# A nanobody against a loop and strand of a Lactobacillus signaling protein

A phenylalanine projected from a loop of the target, a signaling protein from Lactobacillus delbrueckii, and the starting nanobody (VHH) gathered several side chains around its ring. All structures and outcomes described here were computed rather than measured, and real binding may differ.

Target sequence, possibly a single domain: MQEKEELKQYLIDHLDEAIEKHYLQVYYQPVIRTLTGRLCGAEALIRWIDPVKGFLSPDDFSPLFEEMNLSYKVDRYVIQEVTQGLRGRIDKGILQ

Starting nanobody: QVQLVETGGGLVQPGGSLRLSCAASGFNFDDYLFGWARQVPGKGLEWVSYILDDGRTIYQDSVKGRFTISRDNAKSTVYLQMNSLKPEDTAVYYCATVDPYSSSGGEDVSWGQGTQVTVSS

Modelled complex:
């Protein structure tokens, strides 16, 4: 209980750094329609790899940031990562 | 089945160097994230360094500039080069891995058995 509250405060205090230093990472799973076999979209998976706290579960940070009205920072980062093509292997792997 | 085997630990004098290796098998190595954590007897686990699937690295402040993590995807091996070692670096070092596409996102960490590093004059 006390550790969970300390983790919450840590996450709030370090979100801006996690964005700046890319401790937040975006992974995509293609969504395929079973009936047609066609790609119908992609699901964005958000991961936080923290230098102190390790591999953080989305369950640790996503509900917290929604509650604290900080989700817009994460959403903005995801859009930025998608548009910048920071996943450079998309250019190398998918465009082939 | 994920298997991780650490090697390269040993006894070294302060200021010395060691290179740890983590041989991985049982999964698609290229897609996984890796890290090193360490445990001093009687203390909790401390994360040290990470390497992502795209090769980007993350370091704890206390080892930044002294430790270098790397991966060789062709050999399915992760390395931790440890330079300028200090007595406080003495610990059992564990290799760890996670699938970033897992639904848990970080709670399904797989661990090796550990390798002892002792820094003593």
């Amino acid at each position: 209980m006390q550790e969970k509250e300390e983790l919450k405060q840590y996450l709030i205090d370090h979100l801006d750094e996690a964005i700046e230093k890319h401790y937040l990472q975006v992974y995509y799973q293609p969504v395929i329609r079973t009936l047609t076999g066609r790609l119908c979209g992609a699901e964005a998976l958000i991961r936080w790899i923290d230098p102190v706290k390790g591999f953080l579960s989305p369950d640790d940070f996503s509900p917290l940031f929604e509650e604290m009205n900080l989700s817009y920072k994460v959403d903005r980062y995801v859009i930025q990562e998608v548009t910048q093509g920071l996943r450079g292997r998309i250019d190398k792997g998918i465009l082939q | 089945q994920v298997q991780l085997v650490e090697t390269g630990g040993g006894l070294v004098q302060p200021g010395g160097s060691l290179r740890l290796s983590c041989a991985a098998s049982g999964f698609n190595f290229d897609d996984y994230l890796f890290g090193w954590a360490r445990q001093v007897p009687g203390k909790g686990l401390e994360w040290v360094s990470y390497i992502l699937d795209d090769g980007r690295t993350i370091y704890q402040d206390s080892v930044k500039g002294r430790f270098t993590i790397s991966r060789d995807n062709a050999k399915s091996t992760v390395y931790l080069q440890m330079n300028s070692l200090k007595p406080e670096d003495t610990a059992v070092y564990y290799c760890a891995t996670v699938d970033p596409y897992s639904s848990s996102g970080g709670e399904d960490v797989s661990w090796g058995q550990g390798t002892q590093v002792t820094v003593s004059s």

Numbering runs sequentially along each chain, without an antibody scheme. The phenylalanine was target F55, met by binder L33, W47, Y50 and V98. The binder's CDR2 loop also covered target I49 and P51, while CDR3 reached the target's strand residues Y27, Q29 and R47. Each design was made from, and compared with, the best so far, called the incumbent.

## CDR1 and the outer edge of CDR2

As I read the prediction, F34S/D54R was a loss for binding. Binder F34 in CDR1 had only grazed target F55, and D54 in CDR2 had no lasting partner, yet the variant could not be placed reliably. Removing an aromatic ring may have disturbed the nanobody's core, but neither replacement was tested alone.

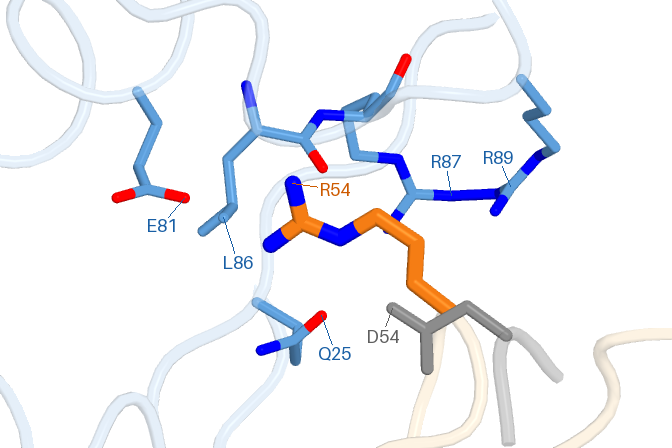
D54R is overlaid on the earlier pose, with the old side chain gray, the new one orange and target Q25, E81, L86, R87 and R89 blue. Here and below, any dashes link polar atoms that lie close in one sampled model; the text goes by what most predictions agree on, which may be fewer bonds.

According to the structural model, R56K increased binding to the target. In CDR2, arginine had hydrogen-bonded to the backbone of target H22. Lysine bonded instead to the backbone of target K21 and rested against H22, suggesting that its smaller charged tip fitted this edge better. Although binder S104 lost its backbone hydrogen bond to target S57, the design became the incumbent.

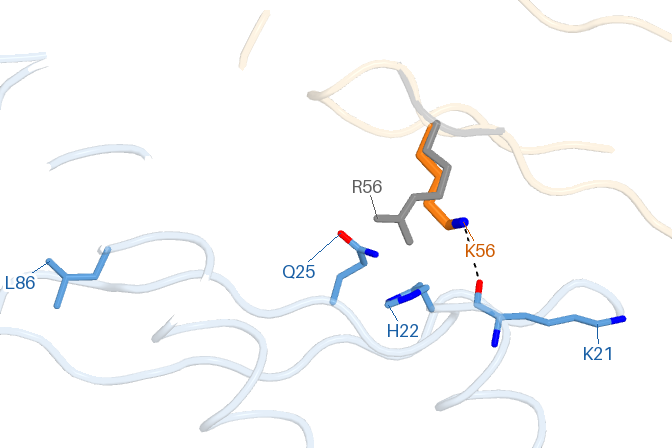
R56K is shown with target K21, H22, Q25 and L86.

The L52Q/D53H variant's predicted binding fell far short of the incumbent's. Binder L52 had lain against target Q25 and I49, while D53 had touched and hydrogen-bonded to target Y27. No dependable pose emerged. Making a hydrophobic contact polar, or changing the tyrosine's partner, could each have contributed.

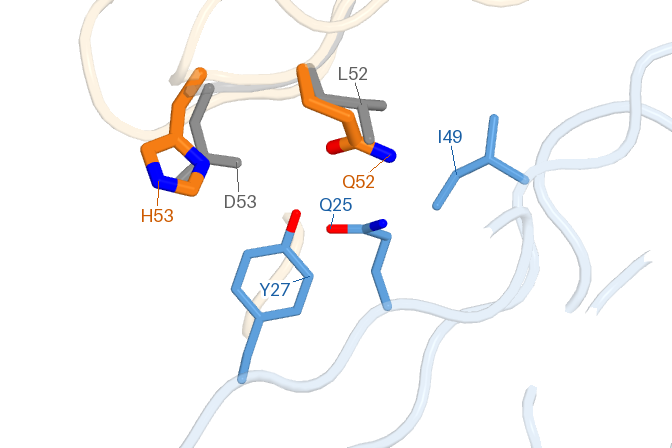
L52Q/D53H is overlaid on the earlier pose beside target Q25, Y27 and I49.

## The aromatic center and CDR3

Our model estimated that Y50R/P100L greatly diminished binding. Binder Y50 had spread over target I49, D50, P51, G54 and F55, with hydrogen bonds to that loop's backbone. In CDR3, P100 had met target Y27 and bonded through its backbone to target R47. The variant had no convincing placement, plausibly because it gave up both a broad aromatic face and a rigid backbone.

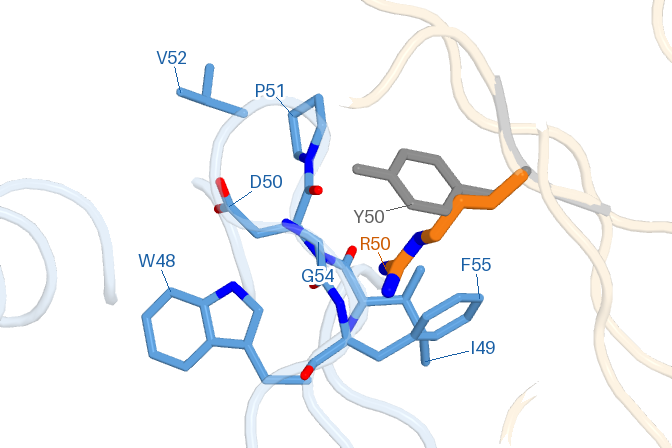
Y50R is overlaid on the earlier pose with target W48, I49, D50, P51, V52, G54 and F55.

The binder was changed by F34Y/P100S, and the predicted outcome for binding was a steep decline. The design added a hydroxyl to binder F34, at the fringe of target F55, and removed the proline ring from target Y27. No reliable pose remained. Both designs lacking P100 fared badly, which hinted at its importance, but each carried another replacement.

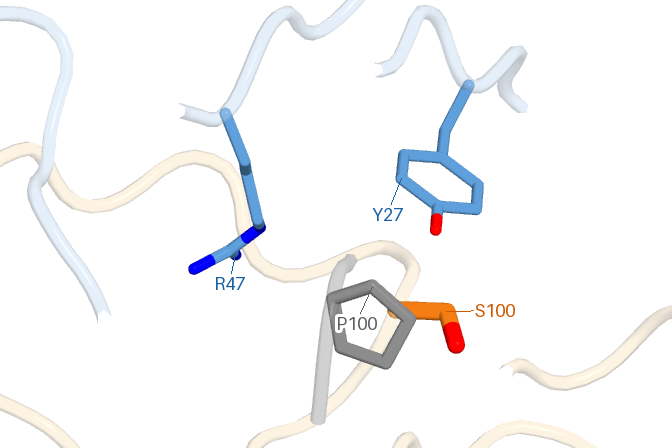
P100S is shown with target Y27 and R47.

The D99S variant was expected to bind less avidly than the incumbent. Binder D99 in CDR3 had made no consistent contact, and serine only brushed target R47. Binder K64 also drew away from the like-charged target K21. These contacts did not explain the loss; perhaps the aspartate helped to shape CDR3.

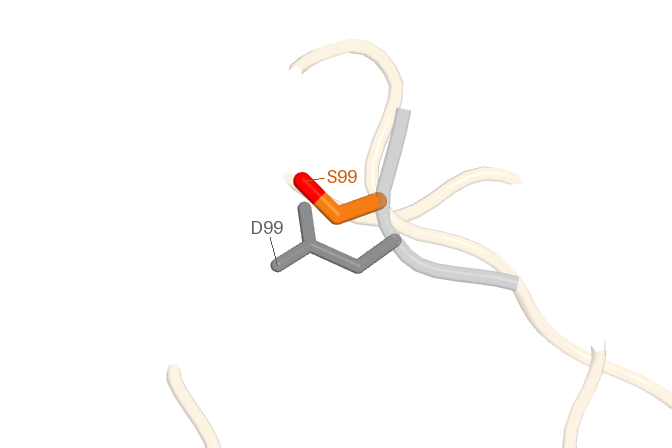
D99S is shown with no target residue near enough to draw.

To my eye, E107P was a large loss for predicted binding. Binder E107 had sat near target D59, acid beside acid, but removing that charge with proline left no credible complex. Proline restricts the backbone and lacks an amide hydrogen, so it may have distorted CDR3.

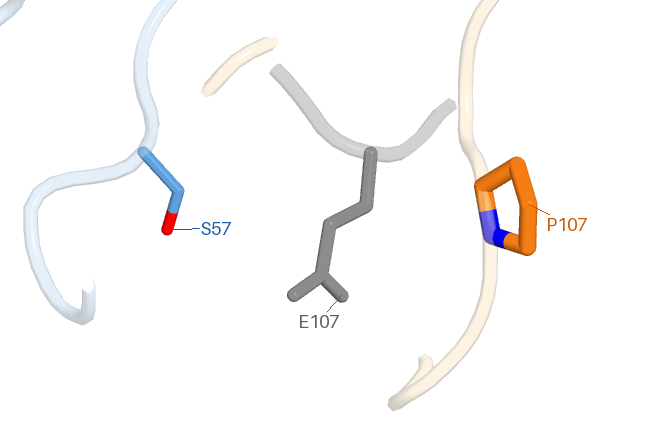
E107P is overlaid on the earlier pose beside target S57.

## CDR2 over target I49 and Y27

According to the structural model, I58T sharply decreased binding. Binder I58 had nestled among target Y23, I49 and P51, whereas the variant found no trustworthy pose. Threonine kept the branching near the backbone but was probably too short and polar for this hydrophobic patch.

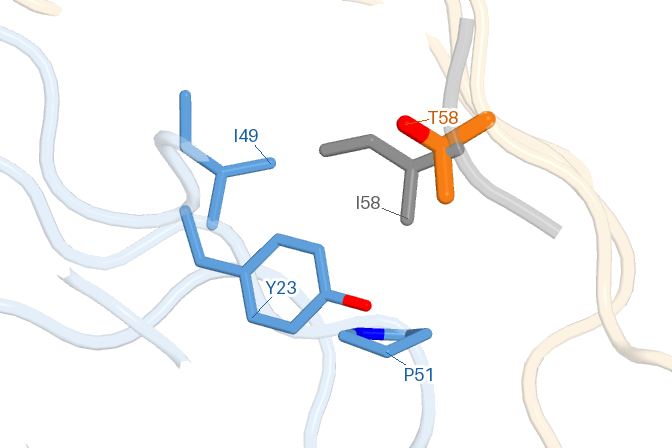
I58T is shown with target Y23, I49 and P51.

The L52I variant underperformed the incumbent in computed binding. Isoleucine still touched target Q25 and I49, and binder K64 no longer approached target K21, so the contacts offered no clear cause. Moving the branch toward the backbone may have spoiled the finer fit.

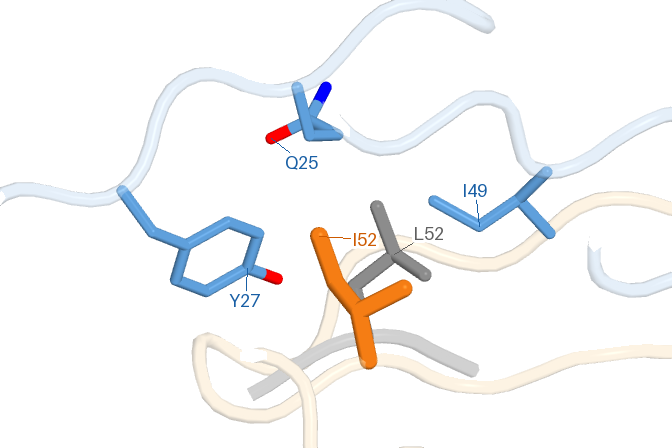
L52I is shown with target Q25, Y27 and I49.

Our model estimated that D53E diminished binding severely. Aspartate had leaned on target Y27 and hydrogen-bonded to it; with glutamate, the binder's placement became uncertain. Because the charge was unchanged, the extra length or flexibility was the likely difficulty.

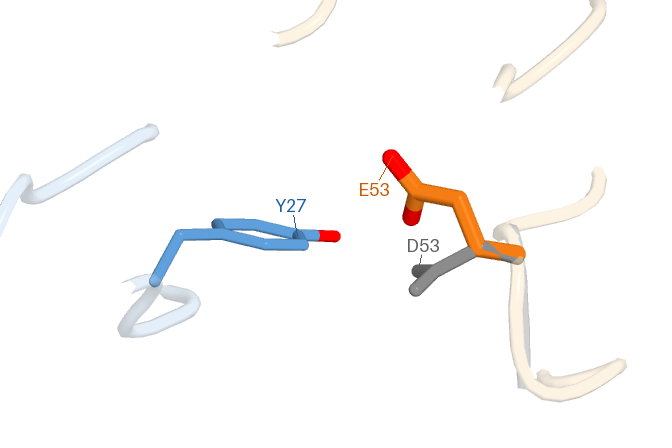
D53E is overlaid on the earlier pose beside target Y27.

## CDR3 from the target's loop to its strands

The binder received V98T/E107K, and the predicted outcome for binding was an improvement. Threonine kept valine's contact with target F55. Lysine lay against target S57, and the pairing of acids at target D59 was gone. Binder G105 gained a backbone hydrogen bond to target R47, binder Y50 lost its bond to the target P51 backbone, and binder K64 moved off target K21. Charge reversal beside an acidic stretch was a plausible cause, though the replacements were never separated. Both were carried forward.

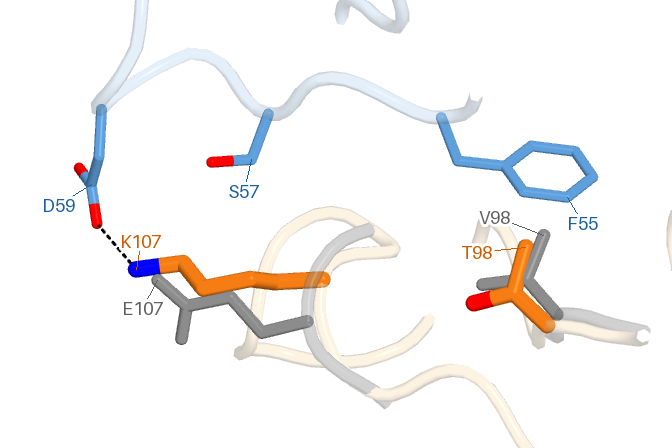
V98T/E107K is shown with target F55, S57 and D59.

The T98A/Y101R variant was predicted to bind less avidly than this incumbent. Alanine still reached target F55. Arginine, like the tyrosine before it, lay on target Y27, and it added hydrogen bonds to the target at Y28 and Q29, each involving a backbone. These may not have repaid a smaller side chain at 98, a lost aromatic ring, or the return of binder K64 toward target K21.

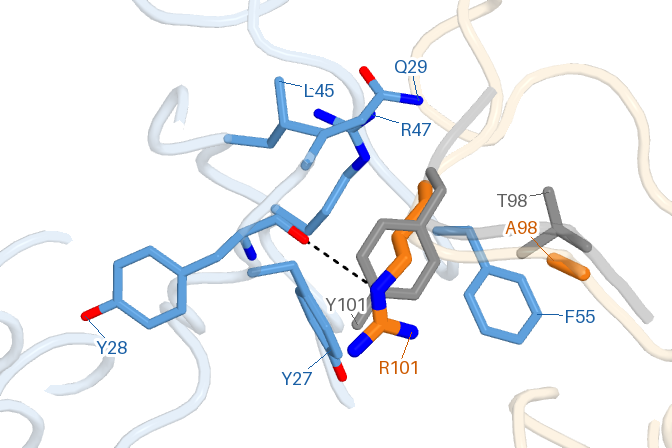
T98A/Y101R is shown with target Y27, Y28, Q29, L45, R47 and F55.

## Around target F55

The way I saw it, Y50F was a gain for modelled binding. Phenylalanine preserved the packing on target I49, D50, P51, G54 and F55 while surrendering the hydrogen bonds to the D50 and G54 backbone. Binder Y101 regained contact with target Q29, and binder K64 again neared target K21. A buried hydroxyl must shed its water, and here its bonds may not have covered that cost. The design became the incumbent.

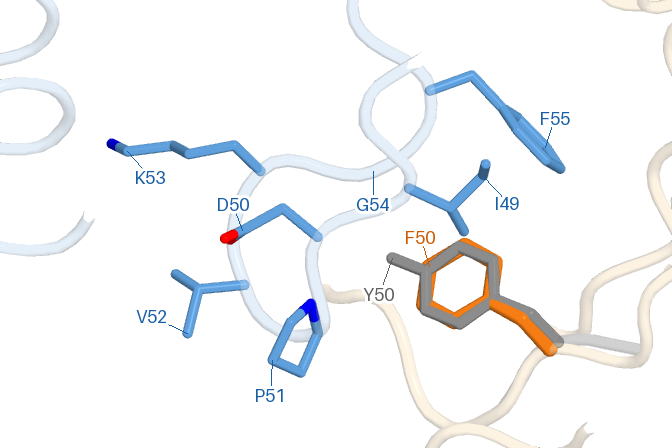
Y50F is shown with the target loop from I49 through F55.

According to the structural model, L33Y/G35L greatly decreased binding. In CDR1, L33 had fitted against target I49 and F55, and G35 had scarcely reached F55. No secure pose was found. Both replacements added bulk, so crowding around the target's ring was a reasonable inference.

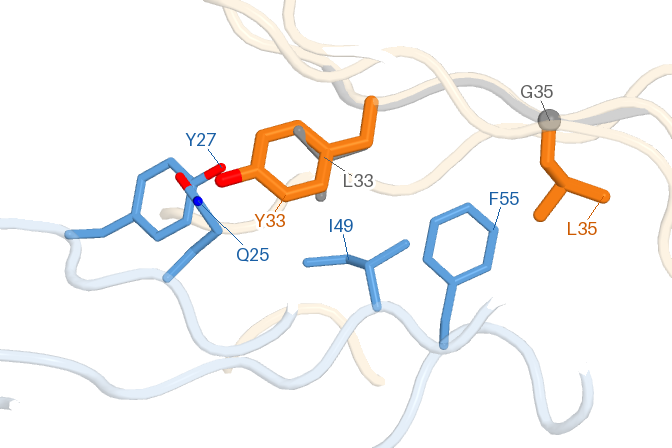
L33Y/G35L is overlaid on the earlier pose with target Q25, Y27, I49 and F55.

## The CDR2 flanks and the CDR3 tip

The I58M variant's predicted binding trailed the incumbent's. Methionine retained isoleucine's contacts with target Y23 and I49 but lost target P51. Taken with I58T, this suggested that the patch called for isoleucine's shape as well as its hydrophobicity.

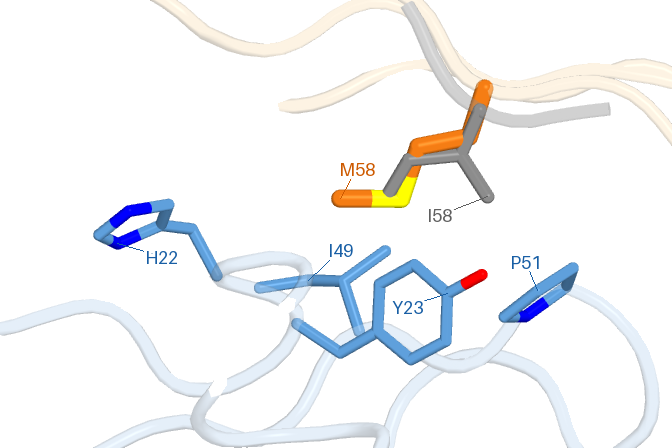
I58M is shown with target H22, Y23, I49 and P51.

Our model estimated that S103D left binding essentially unchanged. Neither serine nor aspartate at this CDR3 position engaged the target consistently, which probably explained the tolerance. The incumbent kept its serine.

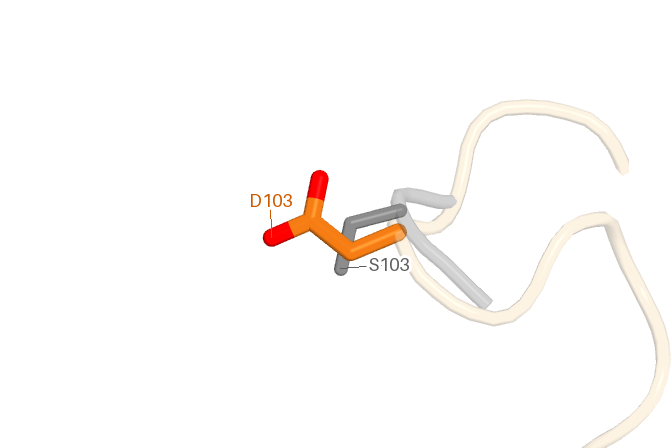
S103D is shown with no target residue within drawing distance.

The replacement L52F was made, and the computed outcome for binding was a large decline. Phenylalanine still met target Q25 and I49, but binder L33 parted from target F55, and binder Y101 from target Q29. The larger ring may have wedged the surfaces apart.

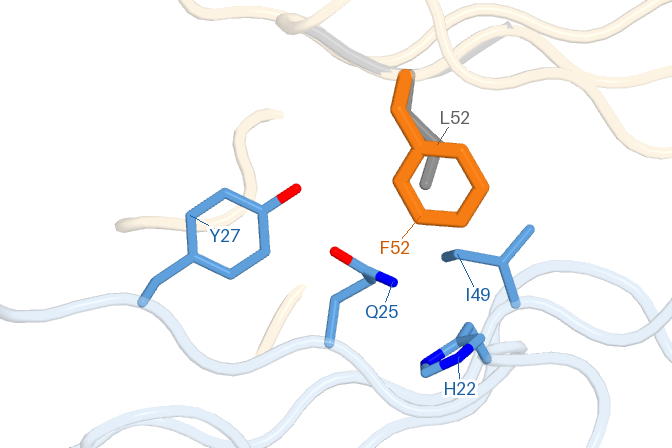
L52F is shown with target H22, Q25, Y27 and I49.

## The whole interface

The best design carried Y50F/R56K/V98T/E107K. Its predicted binding was far better than that of the start, although its interface was modelled with only moderate confidence.

Final nanobody: QVQLVETGGGLVQPGGSLRLSCAASGFNFDDYLFGWARQVPGKGLEWVSFILDDGKTIYQDSVKGRFTISRDNAKSTVYLQMNSLKPEDTAVYYCATTDPYSSSGGKDVSWGQGTQVTVSS

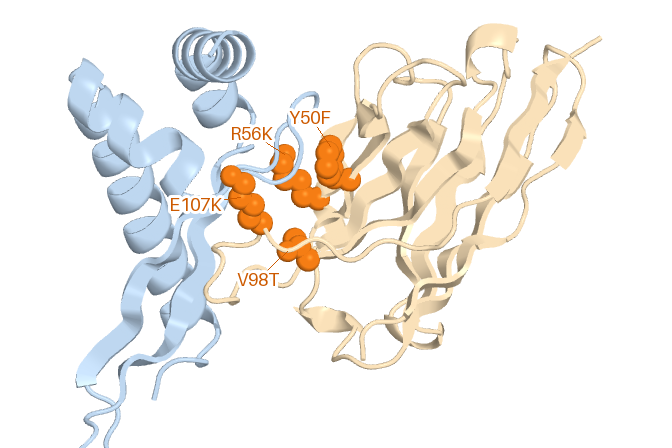
The final complex is shown with the target pale blue, the binder pale orange and the side chains that differ from the start as orange spheres.

The predictions favored a closely fitted hydrophobic surface over the target's I49 to F55 loop. On the binder, this meant phenylalanine over tyrosine at 50, leucine at 52 and isoleucine at 58, with L33, W47, T98 and V109 surrounding target F55. At the strands, they favored a short acid at binder 53 for target Y27. The best design also retained binder P100 and Y101 against that ring and presented its CDR3 backbone to target R47.

At the rim, the predictions favored lysine at binder 56, bonded to the target's backbone. They also favored lysine at 107, tested only together with T98, which in the final model formed a salt bridge with target D60. They disfavored reshaping binder 52 or 58, lengthening the acid at 53, putting serine at 99 or proline at 107, and the paired replacements that removed F34 or P100 or added bulk beside target F55. Fit generally appeared to matter more to this target than additional hydrogen bonds.